# Reading substitutions in a minibinder for TusA

A cysteine, held in a loop just ahead of a proline, marks the site on the sulfurtransferase TusA from Hyphomicrobiales that this 91-residue helical minibinder addresses. Every structure and outcome here comes from computation, with nothing measured in the laboratory.

Target sequence: MSGLTVDTRGLNCPLPVIKAEKALANVIKGQSICLLATDPLAEIDIPNMCNKQGFELVSHENEDGVIRFVIQK

Starting binder: HSGLSRATLRRIVRKMAELSDRIAEQAARLPEDFEDDDEDADALLNHFGDLSDENMERRLRRWFETNRDAPPSSGAQRIMARAYRKARRQL

Each trial alters the current lead, which at first is the starting binder.

## R62N and I79M

Do R62N and I79M improve recognition of the target? No, predicted recognition worsens. In the lead, Arg62 on helix 4 forms a salt bridge with target Asp39 and packs against target Leu41, while Ile79 on helix 5 touches target Leu15. Asparagine is short and neutral, and methionine is more flexible than isoleucine. Either could matter, but the variant cannot be placed reliably on TusA.

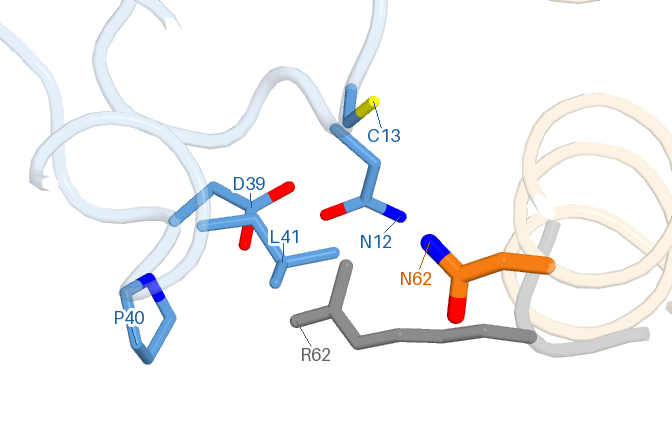
R62N near target Asp39 and Leu41, with the old side chain in gray, the new one in orange and target residues in blue. Throughout, dashed lines are the polar contacts of just the one model drawn; a bond that most other predictions lack is treated as absent in the text.

## A43S, L44F, R59Q and R62L

Would A43S, L44F, R59Q and R62L make the binder better? Probably not; it looks worse, and its modelled position is uncertain. The lead's Ala43 and Leu44, on helix 3, rest on target Ile18. Its Arg59, on helix 4, pairs with target Asp45 and shares target Leu41 with Arg62. Neutralizing these arginines is a plausible cost, though the added polarity and bulk beside Ile18 may contribute.

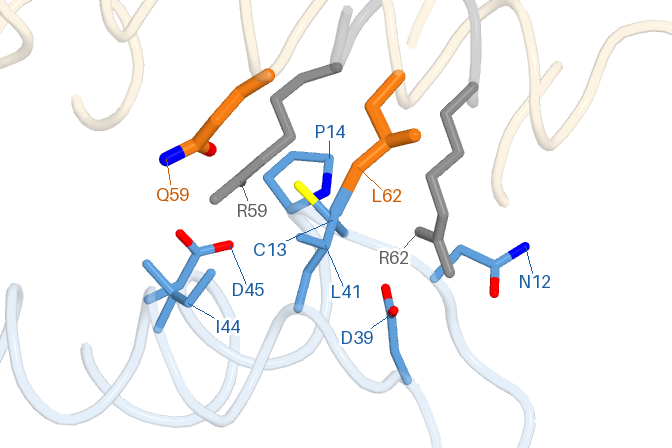
R59Q and R62L near target Asp39, Leu41 and Asp45.

## G75E

Is G75E likely to hurt the interaction? No, it is predicted to help. Gly75, on binder helix 5, has no lasting contact, whereas glutamate reaches target Lys19 and forms a salt bridge, the likely source of the gain. Binder Leu44 also picks up target Pro14. G75E joins the current lead.

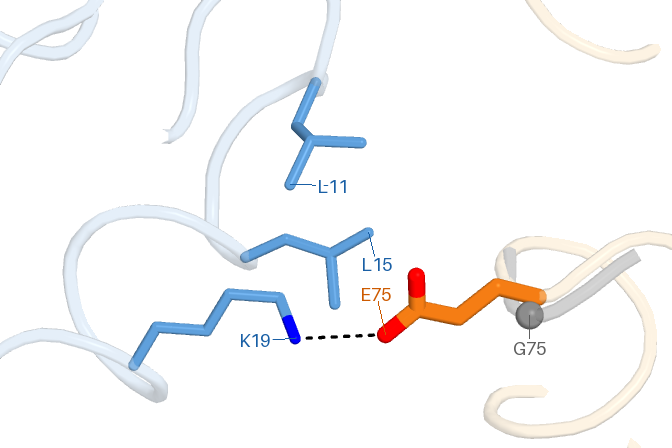
G75E near target Leu15 and Lys19.

## H47N

Suppose H47N is introduced: what happens to binding? It is predicted to weaken. The lead's His47, on helix 3, lies against target Pro14. Asparagine is polar too, but lacks a ring, so it may fit this surface less well. No dependable complex emerges to test that idea.

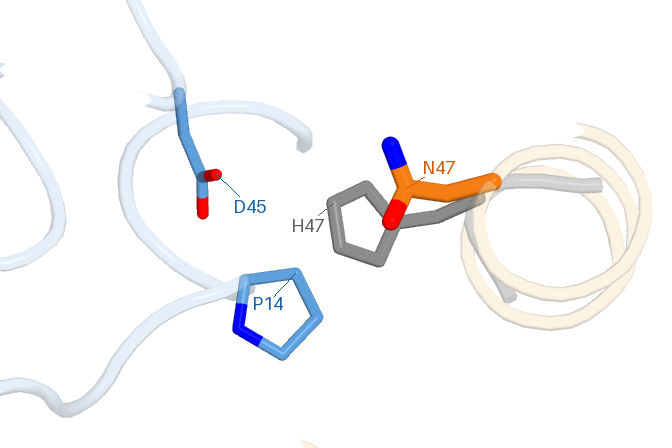
H47N near target Pro14 and Asp45, with the variant laid onto the earlier design's pose.

## H47V and E75T

Is the variant with H47V and E75T predicted to bind more strongly? No, it appears to bind far more weakly, with no clear placement. Valine replaces the binder's ring beside target Pro14, and threonine cannot form a salt bridge with target Lys19. The losses may compound.

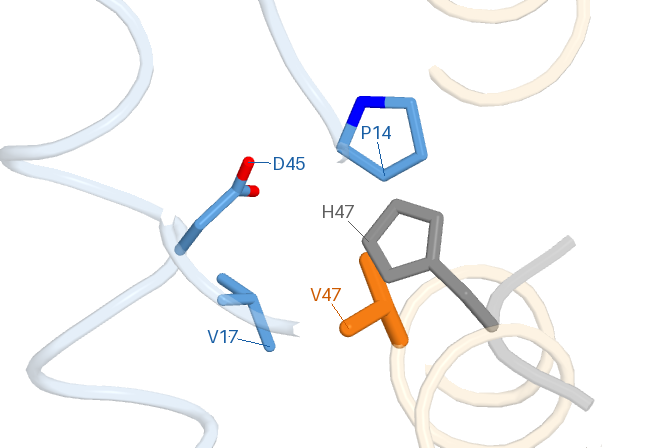
H47V near target Pro14, Val17 and Asp45.

## F48K, R59Q, R62Y and N67H

Do F48K, R59Q, R62Y and N67H hurt or help? Together they hurt predicted binding badly, leaving the docking unresolved. Lysine puts a charge where Phe48, on binder helix 3, covers target Pro14. Glutamine and tyrosine remove the charges facing target Asp45 and Asp39. Binder Asn67 only grazes target Asn12, so its replacement seems the least likely cause.

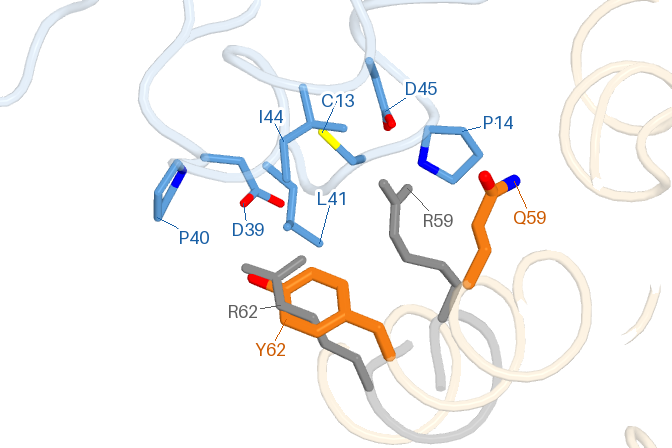
R62Y and R59Q near target Asp39, Leu41 and Asp45, with the variant overlaid on the earlier design's pose.

## F48Y, R59E, R62N and E75H

Do F48Y, R59E, R62N and E75H confer better recognition? No, predicted recognition worsens sharply, and no binding mode stands out. In the lead's arrangement, binder Glu59 would face the like-charged target Asp45, while target Asp39 and Lys19 would lose their oppositely charged partners. The hydroxyl added beside target Pro14 by F48Y cannot be judged separately.

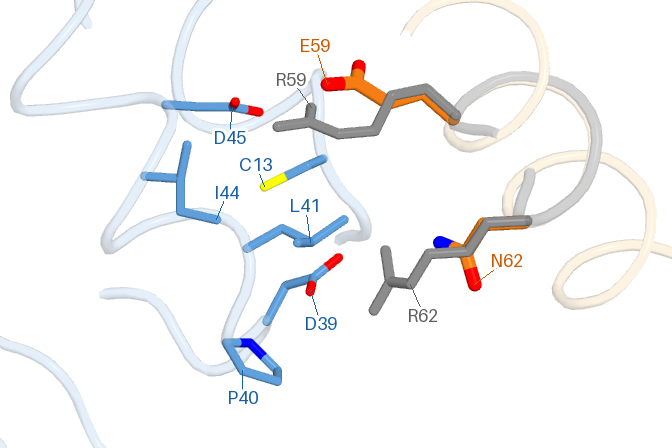
R62N and R59E near target Asp39 and Asp45, superimposed on the earlier design's pose.

## H47N and R59W

Would H47N with R59W improve the binder? Probably not; it looks far worse, and the model cannot settle on a complex. The binder loses its histidine ring at target Pro14 and its salt bridge to target Asp45. Tryptophan might cover target Leu41, but offers no positive charge.

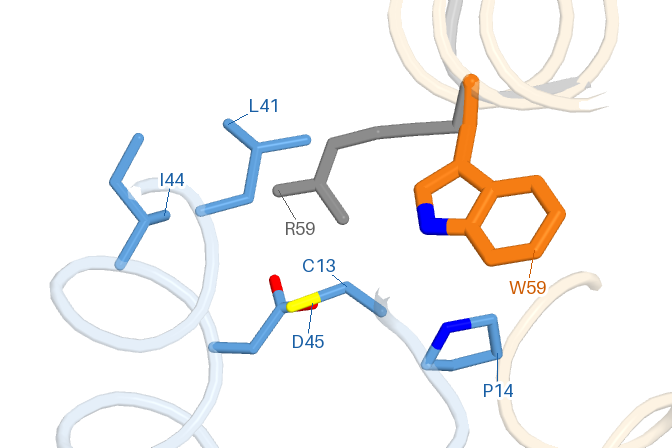
R59W near target Leu41 and Asp45, with the variant placed on the earlier design's pose.

## D40Q, L44K, H47L and E75W

Are D40Q, L44K, H47L and E75W likely to harm the interaction? Yes, the predicted harm is large, and the binder's position becomes doubtful. The lead's Asp40 and Glu75 pair with target Lys22 and Lys19, and neither replacement is acidic. Meanwhile, L44K brings charge to the nonpolar target Pro14 and Ile18, and H47L removes a ring beside Pro14. Any of these could contribute.

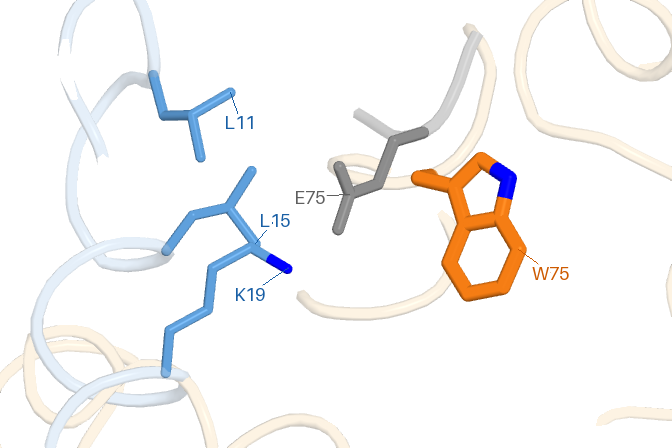
E75W near target Leu15 and Lys19, with the variant laid onto the earlier design's pose.

## R59W

What happens if R59W is introduced alone? Binding probably weakens, and the predicted geometry is unreliable. Arginine lays its hydrocarbon stem against target Leu41 and its charged tip against target Asp45. A bulky, neutral ring apparently cannot serve this mixed surface as well.

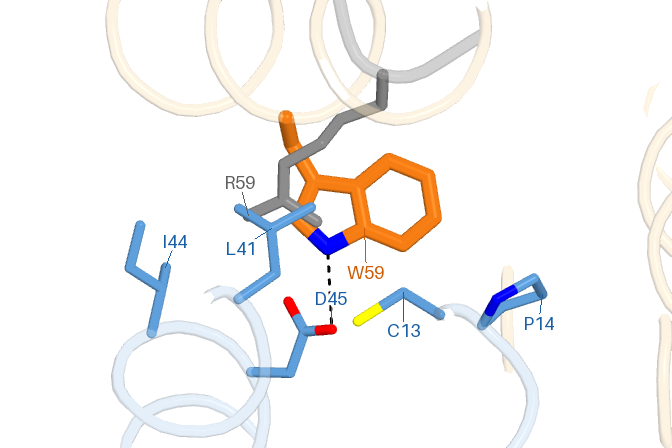
R59W near target Leu41, Ile44 and Asp45.

## L19E, A43R, D50G and A76P

Is the variant with L19E, A43R, D50G and A76P predicted to bind more strongly? Yes, much more strongly. Where binder Ala43 touches only target Ile18, arginine extends along target Ile18, Glu21 and Lys22. Binder Pro76, on helix 5, adds a faint contact with target Leu15. D50G gives up a salt bridge with target Lys52, and binder position 19, on helix 1, stays off the interface. The broader packing of Arg43 is a plausible explanation, though it is not isolated. All four substitutions enter the current lead.

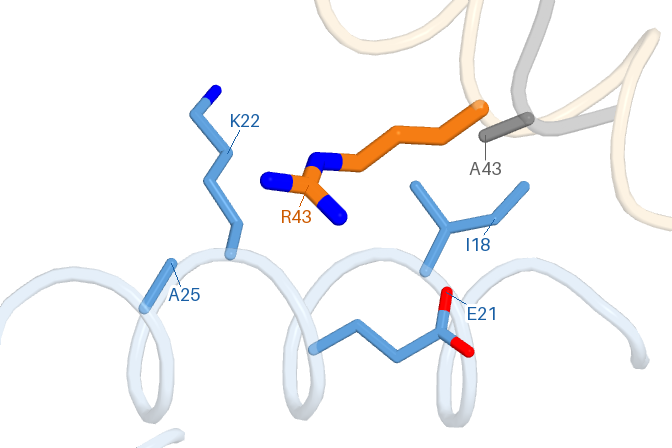
A43R near target Ile18, Glu21, Lys22 and Ala25.

## D21E, D36S, M56L and F64R

Do D21E, D36S, M56L and F64R hurt or help? Neither; predicted binding is about the same. Binder positions 21 and 36 lie in loops, 56 and 64 on helix 4, and none holds the target before or after. Other contacts shuffle: binder His47 trades target Pro14 for Val17 and Asp45, binder Arg59 gains target Cys13, and binder Trp63 leaves Cys13 and Pro14. The lead is unchanged.

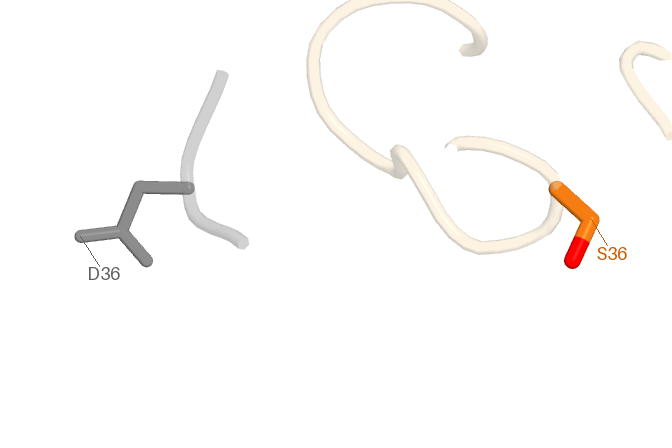
D36S, with the old binder laid onto the new pose and no target residue close enough to draw.

## H47N

Does H47N improve recognition in the lead that now carries Arg43? No, predicted recognition is far worse. Binder Asn47 still packs against target Pro14, as histidine does, so the contacts do not explain the drop. The ring's shape may matter more than simply touching the proline.

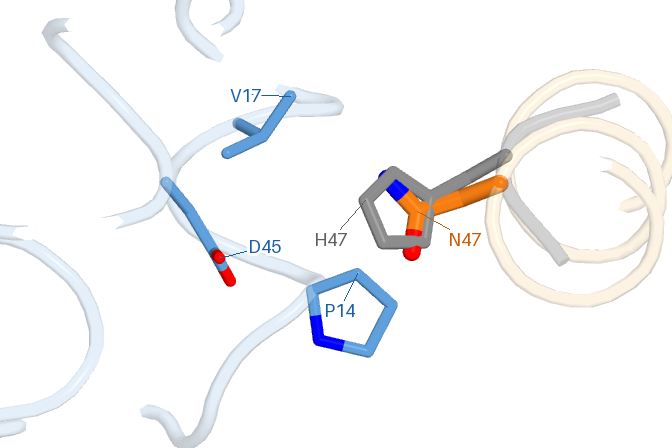
H47N near target Pro14, Val17 and Asp45.

## R62K and I79W

Would R62K and I79W make a better binder? Probably not; it looks much worse, with no trustworthy placement. Lysine keeps the charge facing target Asp39 but lacks arginine's broad hydrogen-bonding tip. Tryptophan may crowd target Leu15, where isoleucine fits. The two effects cannot be separated.

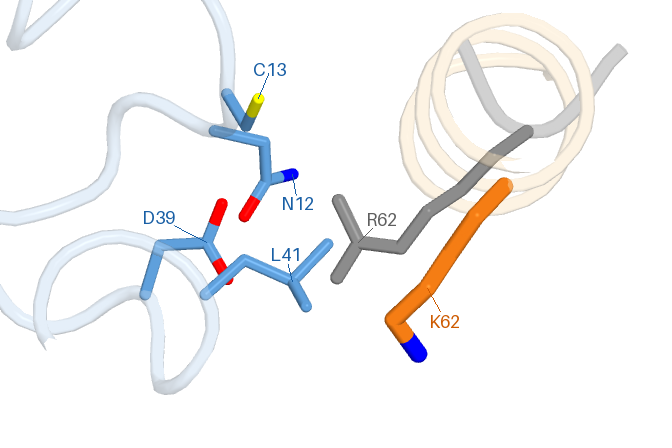
R62K near target Asp39 and Leu41.

## A17G, R29E, R43A and E75G

Are A17G, R29E, R43A and E75G likely to hurt? Yes, predicted binding falls steeply and the complex is poorly defined. The two reversions remove the binder's long side chain across target Ile18, Glu21 and Lys22, and its salt bridge to target Lys19. That fits the earlier gains, although A17G and R29E, away from the target on helices 1 and 2, could also disturb the fold.

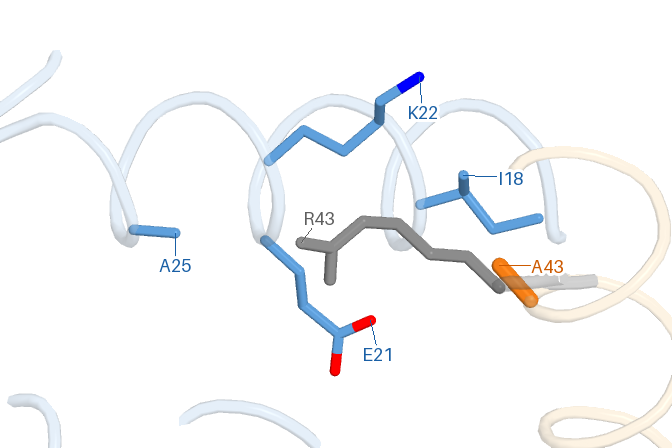
R43A near target Ile18, Glu21 and Lys22.

## L44V and W63F

Suppose L44V and W63F are introduced: how does binding respond? It is predicted to improve greatly. Binder Val44 keeps the contact with target Ile18. On helix 4, Trp63 spans target Cys13, Pro14 and Leu15, while phenylalanine touches only Pro14. Elsewhere, binder His47 gains target Val17, binder Arg59 gains Cys13, and binder Pro76 settles onto Leu15. The smaller side chains may let the helices seat more snugly, though neither is tested alone. Both are kept.

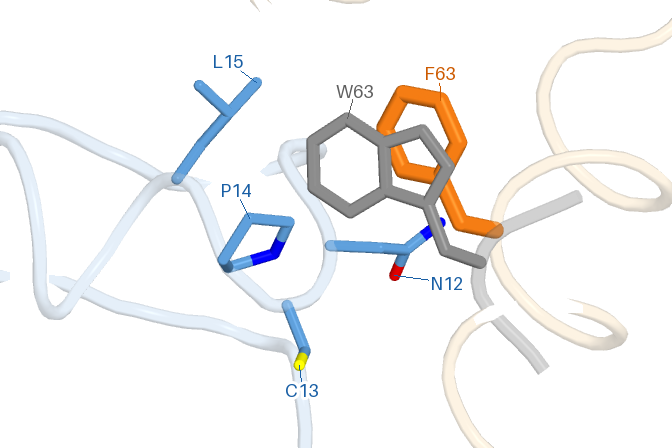
W63F near target Cys13, Pro14 and Leu15.

## The resulting design

The best design carries L19E, A43R, L44V, D50G, W63F, G75E and A76P. It is predicted to bind far better than the starting binder, through a confidently modelled interface.

Final binder: HSGLSRATLRRIVRKMAEESDRIAEQAARLPEDFEDDDEDADRVLNHFGGLSDENMERRLRRFFETNRDAPPSSEPQRIMARAYRKARRQL

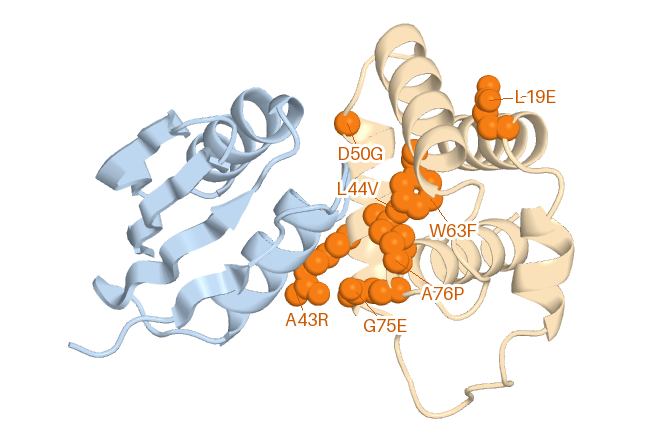
The final complex, with the target in pale blue, the binder in pale orange and side chains that differ from the start as orange spheres.

## What TusA wants from a binder

The predictions favor a closely fitted core around target Pro14, supplied by binder His47, Phe48, Phe63 and Met80. Modest nonpolar side chains extend it: binder Val44 on target Ile18, and binder Pro76 and Ile79 on target Leu15. At the edge, binder Thr66 meets target Asn12.

Around this core, they favor matched charges and long reach. Binder Arg59 and Arg62 pair with target Asp45 and Asp39 while flanking Leu41, binder Asp40 and Glu75 meet target Lys22 and Lys19, and binder Arg43 stretches from target Ile18 to Glu21 and Lys22. The salt bridge to target Lys52 appears dispensable.

The predictions argue against replacing binder His47, Arg59 or Arg62, removing the acid at binder position 75, or adding charge or bulk to the core. Single substitutions support the advice at positions 47, 59 and 75, while the rest is inferred from combinations and modelled contacts.